One glutamate gave this site its character: a negative charge on a helix, with two leucines for neighbours and a valine-rich strand close by. It belonged to a putative quinol monooxygenase from an unclassified Microbacterium, and the sequence shown may be one domain of that protein.

Target sequence: MVPIAKVVRLRVEVDNAHALDRVLHRAREAFHAEAGTLHWDVYDSDGPGERTVVELFADPDAVRQHDDSPAVATLLADLEALGVDVVAVDQFSQTSAQAKEPLINKEH

The glutamate was Glu80, and the leucines were Leu76 and Leu79. A short loop, Gly83 and Val84, led from the helix into the strand running from Asp85 to Gln91. Lys6, Val8 and Leu10 came from another strand. So the surface was greasy in the middle, with acids around it at Glu80, Glu55, Asp85 and Asp90.

The binder was a nanobody, a single antibody domain that reaches its target mainly through three loops, CDR1, CDR2 and CDR3.

Starting design: QVQLVETGGGLVQPGGSLRLSCTASGFTFSSRSMTWYRQAPGKQRELVAVIRSADGSTNYTDSVRGRFTISRDNTKNMVYLQMNSLKPEDTAVYYCNVYASASWGQGTQVTVSS

The predicted pose of the binder on its target:
Amino acid sequence: MVPIAKVVRLRVEVDNAHALDRVLHRAREAFHAEAGTLHWDVYDSDGPGERTVVELFADPDAVRQHDDSPAVATLLADLEALGVDVVAVDQFSQTSAQAKEPLINKEH
Amino acid sequence: QVQLVETGGGLVQPGGSLRLSCTASGFTFSSRSMTWYRQAPGKQRELVAVIRSADGSTNYTDSVRGRFTISRDNTKNMVYLQMNSLKPEDTAVYYCNVYASASWGQGTQVTVSS
Repeated sequence: MVPIAKVVRLRVEVDNAHALDRVLHRAREAFHAEAGTLHWDVYDSDGPGERTVVELFADPDAVRQHDDSPAVATLLADLEALGVDVVAVDQFSQTSAQAKEPLINKEH
Repeated sequence: QVQLVETGGGLVQPGGSLRLSCTASGFTFSSRSMTWYRQAPGKQRELVAVIRSADGSTNYTDSVRGRFTISRDNTKNMVYLQMNSLKPEDTAVYYCNVYASASWGQGTQVTVSS
């Protein structure tokens, strides 16, 4: 069972950046209610119409549940309606050594 | 689960043409926008082209506009990238994907060299 990180870079016309922020805010509220979604947060990138989303999931099952959710379907439809380009999408597994010995829940 | 298989890459001389194909499965193809990305050695994967599901409109990164054409065949669940007037800077592994998916195929190598 290995945590999964996903990093998504988005680009939209500058005039639509505030609308994008509202769409992402609503999505964030929905995703933080998902038990397996540990982090879903939006960061500014280098350009005024650019945003980076950093997502952290408990394991691959959490990713599948998230990806299959109605909230993701709504987000994708809203992104397409705003003409948002997905500049990059990358997914990473936590390294094996770190995943086996987490800093927080060490017992005995 | 999204599965993507890219084919059609190869070695070509500058000024040549190639047509890449992508077979997609594991989702409702006709309802999803499709993309091509590429990754040159030592560089990050970059967006090349998009074809939108809603209206069939297309968009391209500036360096390929007018040379590359993205298209799709919803009856075969296929996406294509016609690449004309190829330049050495187009050398990369090319990937197709469904909009916003982090599920990547192995890609297909395009090498433009004299």

Numbering simply ran along each chain, not by an antibody scheme. Everything that follows, structures and outcomes alike, was computed by a structural model and never measured: likely, but unverified.

In the starting model, the binder's Ser33 in CDR1 hydrogen-bonded to Glu80. Tyr99 in CDR3 lay over the greasy patch, and Ala102 rested on Lys6 and Gln91. From the framework, Tyr37 and Trp104 hydrogen-bonded to the target's backbone at Val86 and Val89. This was the first current lead.

## Y99L

The first candidate carried one replacement in CDR3, Y99L, and it was predicted to leave a weaker binder than the current lead. Tyr99 had pressed against Leu79, Glu80 and Val86 of the target, and its side chain had hydrogen-bonded to the backbone of Val84. Leu99 kept only Leu79 and Val86. Elsewhere, Ser33 gained a backbone hydrogen bond to Glu80, while Trp104 lost its bond to the backbone of Val89. A likely reason is that leucine offered less surface than the aromatic ring it replaced. The lead kept Tyr99.

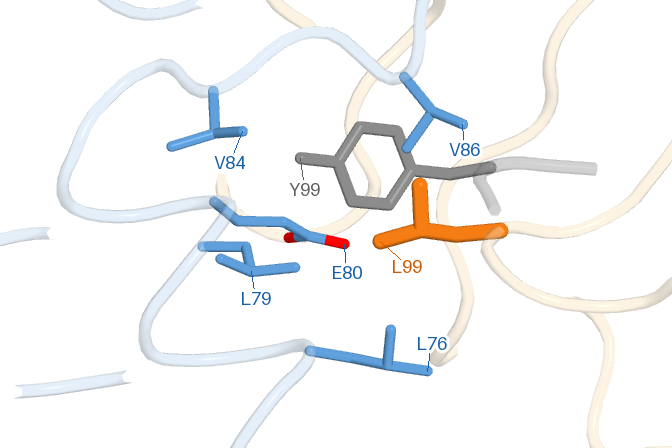
The Y99L replacement in close-up, old side chain gray and new one orange, with target residues Leu76, Leu79, Glu80, Val84 and Val86 in blue. Each close-up shows one of several predicted models, with close polar atoms joined by dashes; the discussion ignores those that don't recur across predictions.

## N59T

The next candidate carried N59T, in CDR2. With this replacement, the interaction was predicted to go on undisturbed, about as strong as the current lead's. Asn59 had only skimmed Asp85 at the edge of the site, and Thr59 did the same. Both side chains are small, polar and uncharged, so there was probably little to gain or lose. The lead stayed as it was, with Asn59.

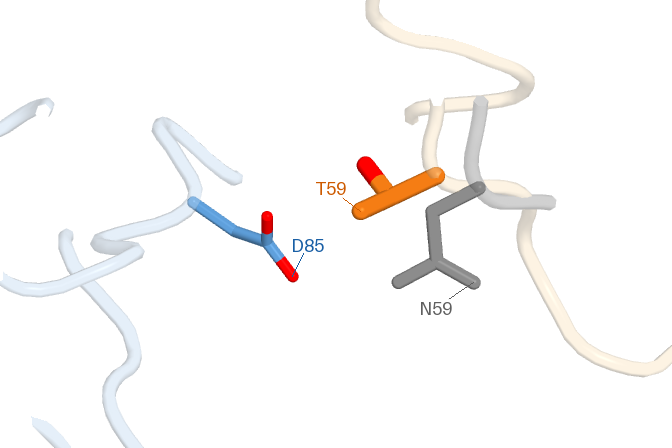
The N59T replacement beside the target's Asp85.

## Y99F/A100Y

This candidate made two neighbouring replacements in CDR3, Y99F/A100Y. Set against the current lead, it was modelled as better. Phe99 gave up the hydrogen bond to the backbone of Val84 but lay against Leu76, Leu79, Glu80 and Val86. Ala100 had made only glancing contact with the target. Tyr100 spread over Val8, Leu10, Leu76, Leu79 and Val86, and hydrogen-bonded to Glu55.

Other binder residues shifted too. The backbone of Ser33 bonded to Glu80, Arg45 formed a salt bridge with Asp90, and Arg52 hydrogen-bonded to the backbone of Gly83, while Leu47 moved off Asp85. Two aromatic rings probably suited the greasy patch, but the replacements came together and their shares could not be separated. Both were carried forward in the new lead.

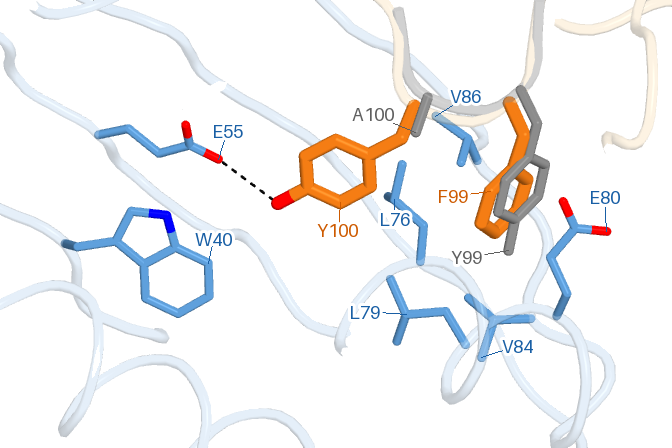
The Y99F/A100Y replacements, with target residues Trp40, Glu55, Leu76, Leu79, Glu80, Val84 and Val86.

## R52S/S53R

Attention moved to CDR2, with R52S/S53R. This candidate was predicted to be a far weaker binder than the current lead. Arg52 had been busy, with a salt bridge to Asp85, a hydrogen bond to the backbone of Gly83 and contact along that glycine. Ser53 had hydrogen-bonded to Glu80. With both changed, the model could not settle on a way for the two proteins to meet, so there were no new contacts to read. Serine has no charge with which to answer Asp85, which may be part of the story, but the pair did not show which replacement did the harm. The lead kept Arg52 and Ser53.

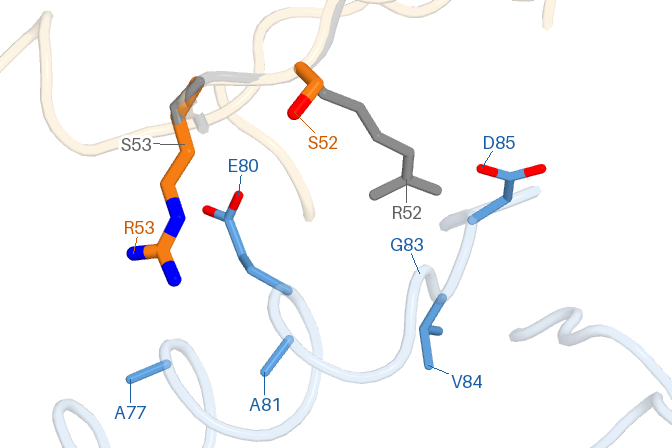
The R52S/S53R replacements laid onto the earlier design's pose, with target residues Ala77, Glu80, Ala81, Gly83, Val84 and Asp85.

## R32Y/R52N

Here one replacement fell in CDR1 and one in CDR2: R32Y/R52N. Due to this pair, the interaction was predicted to be badly undermined. Arg32 had only brushed Leu76 and Glu80, whereas Arg52 again stood to lose its salt bridge with Asp85 and its hold on Gly83. No dependable arrangement of the complex emerged. Both replacements removed a positive charge from a binder facing acidic residues, a plausible reason, though the two effects remained tangled. Both arginines stayed in the lead.

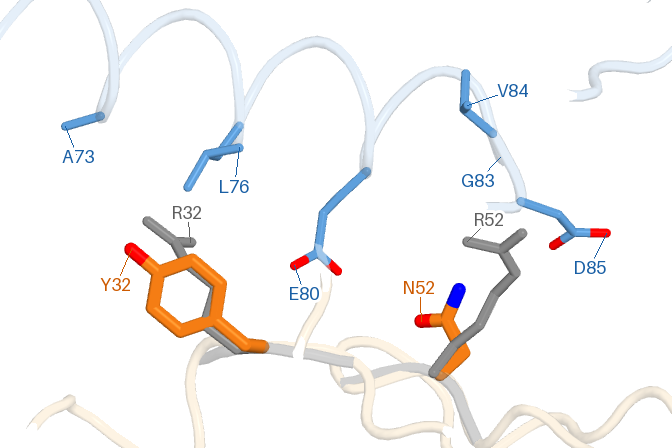
The R32Y/R52N replacements laid onto the earlier design's pose, with target residues Ala73, Leu76, Glu80, Gly83, Val84 and Asp85.

## S31H/S33M

Two CDR1 serines changed in this candidate, S31H/S33M. Measured against the current lead, it was modelled as far worse. Ser31 had sat lightly beside Glu80. Ser33 had held that same glutamate twice, once through its side chain and once through its backbone. The model offered no trustworthy placement for His31 or Met33. Methionine's side chain cannot make serine's hydrogen bond, which may have mattered, but the histidine arrived at the same time and could not be cleared. The lead kept both serines.

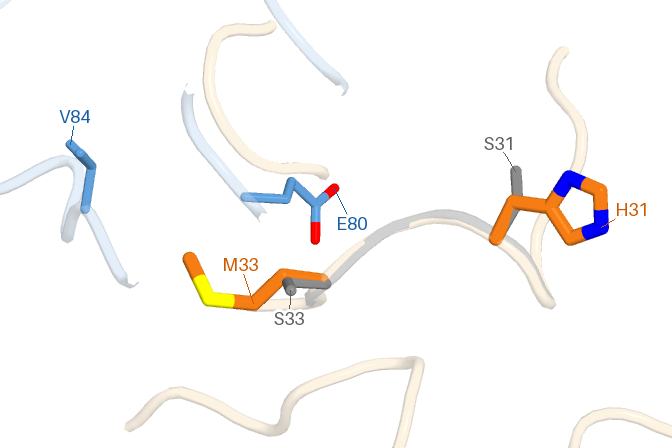
The S31H/S33M replacements laid onto the earlier design's pose, with target residues Glu80 and Val84.

## R32G/F99L

The next candidate paired a CDR1 replacement with one in CDR3, R32G/F99L. It was expected to bind far more weakly than the current lead. Arg32 had touched Leu76 and Glu80 lightly, while Phe99 had covered Leu76, Leu79, Glu80 and Val86. The complex lost its defined shape in the model. Leucine had already fared worse than tyrosine at position 99, and the loss of an aromatic ring may have counted again here. Glycine at position 32 took away a charged side chain as well, so the blame stayed shared. The lead kept Arg32 and Phe99.

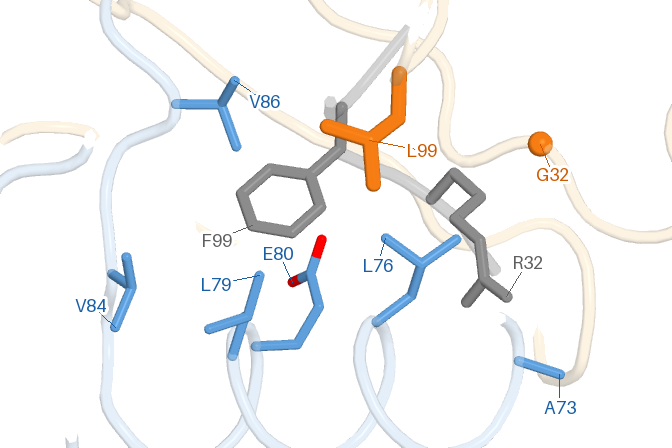
The R32G/F99L replacements, with target residues Ala73, Leu76, Leu79, Glu80, Val84 and Val86.

## S53R

This candidate carried S53R alone, in CDR2. Due to the replacement, the interaction was predicted to be reinforced relative to the current lead. Ser53 had hydrogen-bonded to Glu80; Arg53 lay against that residue instead. A positive side chain beside a negative one is a sensible match, though the model showed contact rather than a distinct salt bridge. The result also cast light on R52S/S53R: since S53R did well by itself, the loss of Arg52 was the likelier source of that trouble. Arg53 joined Phe99 and Tyr100 in the new lead.

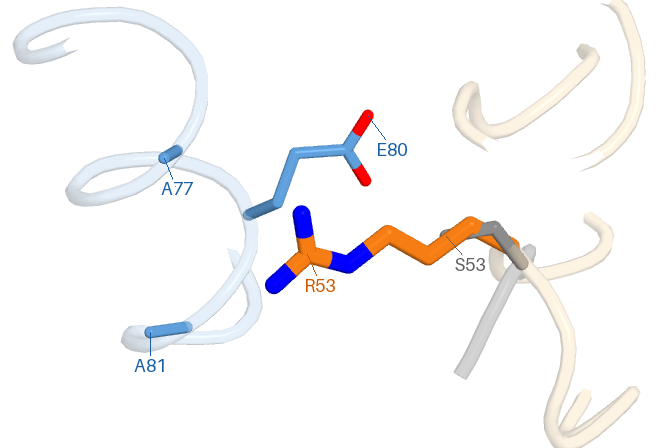
The S53R replacement, with target residues Ala77, Glu80 and Ala81.

## S31D/Y100S

One replacement in CDR1 and one in CDR3 made up this candidate, S31D/Y100S. The comparison with the current lead came out far worse, as a prediction. Ser31 had been a light neighbour of Glu80. Tyr100 had reached across Lys6, Val8, Leu10, Leu76, Leu79 and Val86, with a hydrogen bond to Glu55. Afterwards the model gave no reliable view of the interface. Serine is far too small to cover what tyrosine had covered, a likely factor, but Asp31 could not be ruled out as another. The lead kept Ser31 and Tyr100.

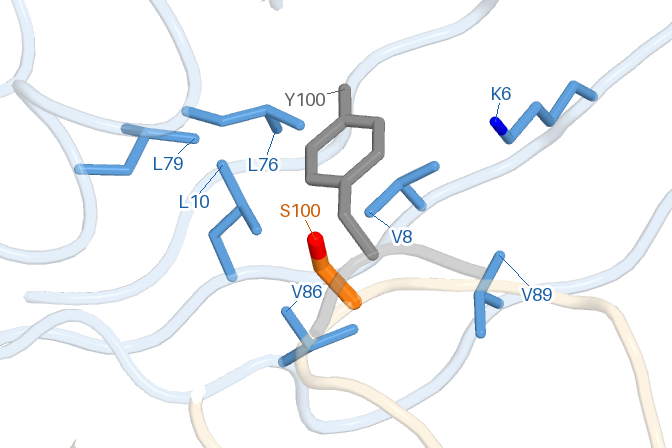
The Y100S replacement laid onto the earlier design's pose, with target residues Lys6, Val8, Leu10, Leu76, Leu79, Val86 and Val89.

## F99W

Position 99 in CDR3 came up again, this time as F99W. The replacement was predicted to leave a much weaker binder than the current lead. Phe99 had rested on Leu76, Leu79, Glu80, Val84 and Val86. Trp99 held all of these but Val84, and the backbone of Ser33 lost its hydrogen bond to Glu80. Those losses looked modest beside so large a drop. Tryptophan is bulkier than phenylalanine, and the space may have been too tight for it. Phe99 stayed.

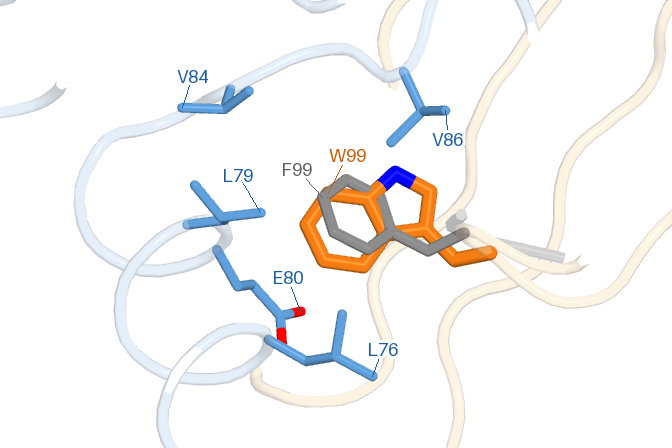
The F99W replacement, with target residues Leu76, Leu79, Glu80, Val84 and Val86.

## F99M/A102E

Two CDR3 positions changed here, F99M/A102E. Due to the pair, the interaction was predicted to be severely undermined. Phe99 had covered the two leucines, Glu80, Val84 and Val86, while Ala102 had lightly met Lys6, Val89 and Gln91. The new complex could not be placed with any assurance. Methionine is greasy but not aromatic, which may have been a handicap at position 99. What Glu102 contributed could not be told from this candidate. The lead kept Phe99 and Ala102.

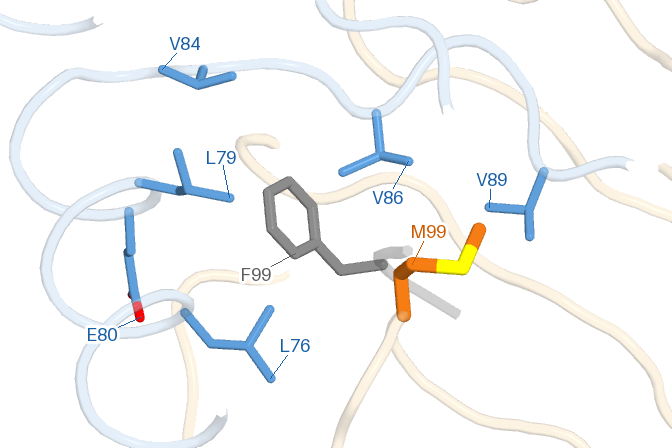
The F99M replacement, with target residues Leu76, Leu79, Glu80, Val84, Val86 and Val89.

## M34R

This candidate carried M34R, in CDR1. Next to the current lead, it was modelled as worse. Neither Met34 nor Arg34 made a steady contact with the target, so the contacts did not explain the result. The cause may have lain within the nanobody itself, where a charged side chain had taken the place of a greasy one. Met34 stayed in the lead.

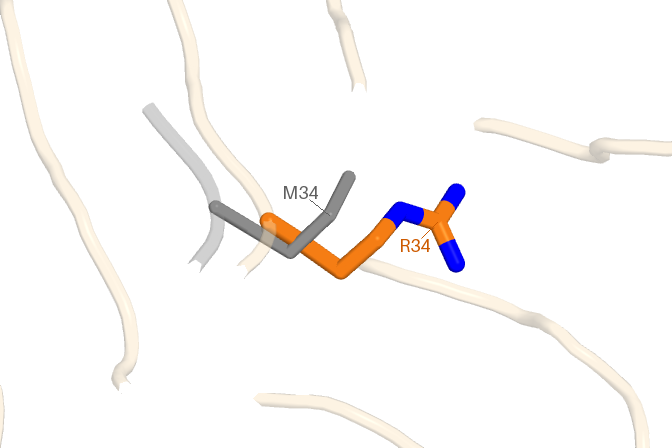
The M34R replacement, with no target residue close enough to be drawn.

## Y100L

Position 100 in CDR3 now changed by itself, with Y100L. The candidate was predicted to be a far weaker binder than the current lead. Tyr100 had combined broad contact, over Lys6, Val8, Leu10, Leu76, Leu79 and Val86, with a hydrogen bond to Glu55. Once leucine took over, the model found no convincing interface. Leucine is greasy too, but it has neither the ring nor the polar group that tyrosine brought, so grease alone was probably not enough. Tyr100 stayed.

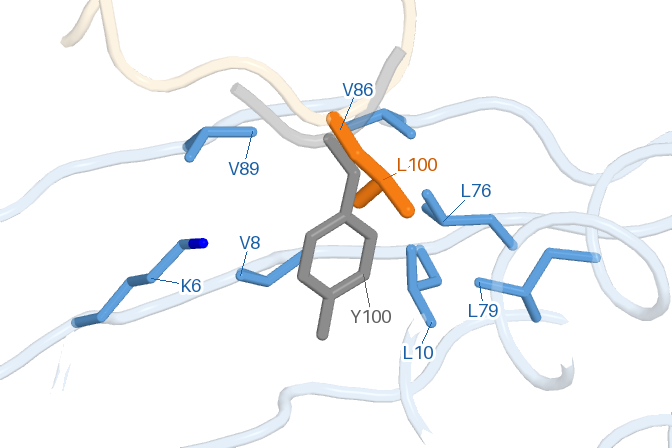
The Y100L replacement, with target residues Lys6, Val8, Leu10, Leu76, Leu79, Val86 and Val89.

## N59P

The talk returned to CDR2 and the rim of the site, with N59P. Due to this replacement, the interaction was predicted to be reinforced relative to the current lead. Yet Pro59 skimmed Asp85 just as Asn59 had, and Arg52 even lost its contact along Gly83. The contacts therefore did not account for the gain. Proline is stiffer than other residues and may have steadied the loop, but that is only a guess. Pro59 was carried forward, alongside Arg53, Phe99 and Tyr100.

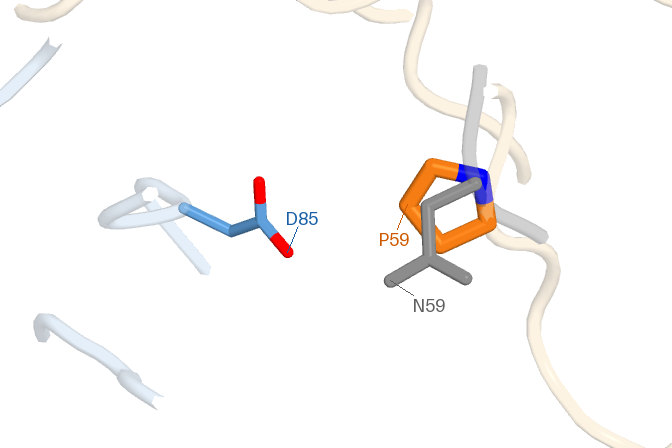
The N59P replacement beside the target's Asp85.

## S31T/S101G

This candidate joined a CDR1 replacement to one in CDR3, S31T/S101G. Judged against the current lead, it was modelled as far worse. Thr31 stayed near Glu80 and Gly101 near Val89, each as lightly as the serine before it. Arg52 even regained its hydrogen bond to the backbone of Gly83 and its contact there. Nothing in these contacts explained the fall, and the two replacements could not be separated. Both serines stayed.

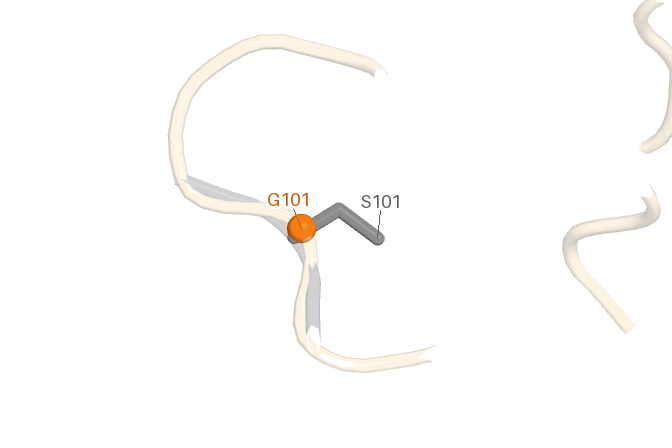
The S101G replacement, with no target residue close enough to be drawn.

## R52D

Position 52 in CDR2 was now tested alone, as R52D. The replacement was predicted to leave a far weaker binder than the current lead. Arg52 had held a salt bridge with the target's Asp85. Asp52 set a negative charge where a positive one had been, and the model no longer produced a believable complex. Two acids facing each other would be expected to repel. Arg52 stayed.

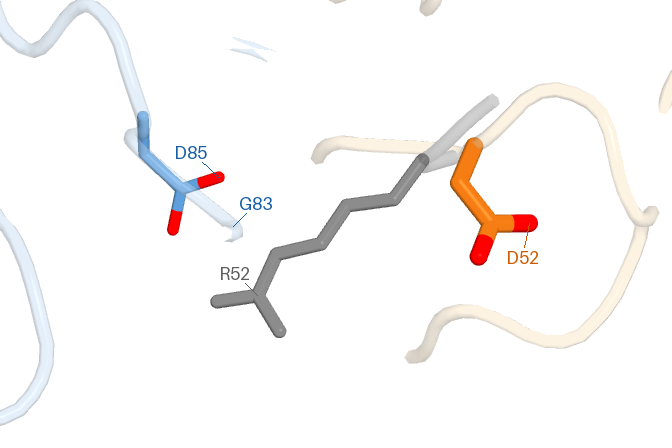
The R52D replacement laid onto the earlier design's pose, with target residues Gly83 and Asp85.

## S33Y

The last candidate carried S33Y, in CDR1. Due to this replacement, the interaction was predicted to be heavily undermined. Ser33 had bonded to Glu80 through both its side chain and its backbone. For Tyr33, the model gave no pose worth trusting. Tyrosine also carries a hydroxyl, so polarity was not the obvious problem; its much greater size may have been. Ser33 stayed.

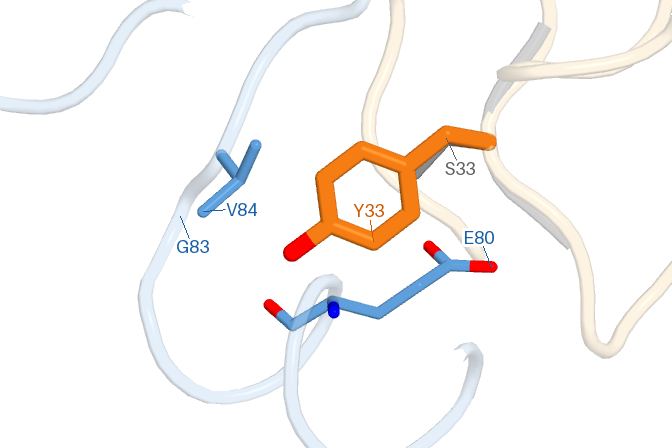
The S33Y replacement laid onto the earlier design's pose, with target residues Glu80, Gly83 and Val84.

## The final lead

The N59P candidate thus remained the overall best. It differed from the starting design by S53R/N59P/Y99F/A100Y and was predicted to be a far stronger binder.

Final design: QVQLVETGGGLVQPGGSLRLSCTASGFTFSSRSMTWYRQAPGKQRELVAVIRRADGSTPYTDSVRGRFTISRDNTKNMVYLQMNSLKPEDTAVYYCNVFYSASWGQGTQVTVSS

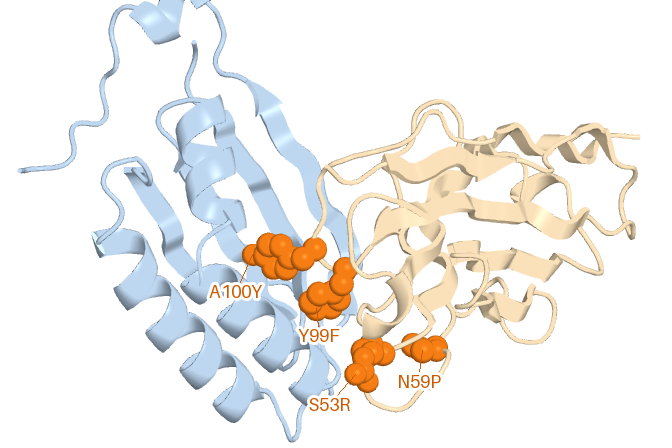
The whole final complex, target pale blue and binder pale orange, with the side chains that differ from the start as orange spheres.

## What this target wants from a binder

The predictions favored aromatic side chains over the greasy patch. At position 99, phenylalanine served in the best designs. Leucine did worse than tyrosine, and tryptophan far worse than phenylalanine, so a ring of moderate size is the safer choice. At position 100, tyrosine covered Val8, Leu10, Leu76, Leu79 and Val86 while bonding to Glu55, and leucine alone could not stand in for it.

Around the patch, they favored positive charge facing the acids. Arg52 paired with Asp85, and aspartate there was strongly disfavored. Arg53 helped beside Glu80, though it was not among the steady contacts of the final model. Arg32 formed a salt bridge with Glu80 in that model, but it was only ever changed together with another residue, so its worth is less certain.

Position 33 favored a small, polar serine bonded to Glu80; tyrosine was strongly disfavored, and methionine failed only in company. Proline at position 59 was favored for reasons the contacts did not show, and Met34 seemed best left alone even though it did not touch the target.

The things to avoid, then, are shrinking or overfilling the aromatic pair, losing the charge opposite Asp85, and crowding Glu80 at position 33. Serines 31 and 101 and Ala102 changed only in pairs, so caution there is reasonable but unproven.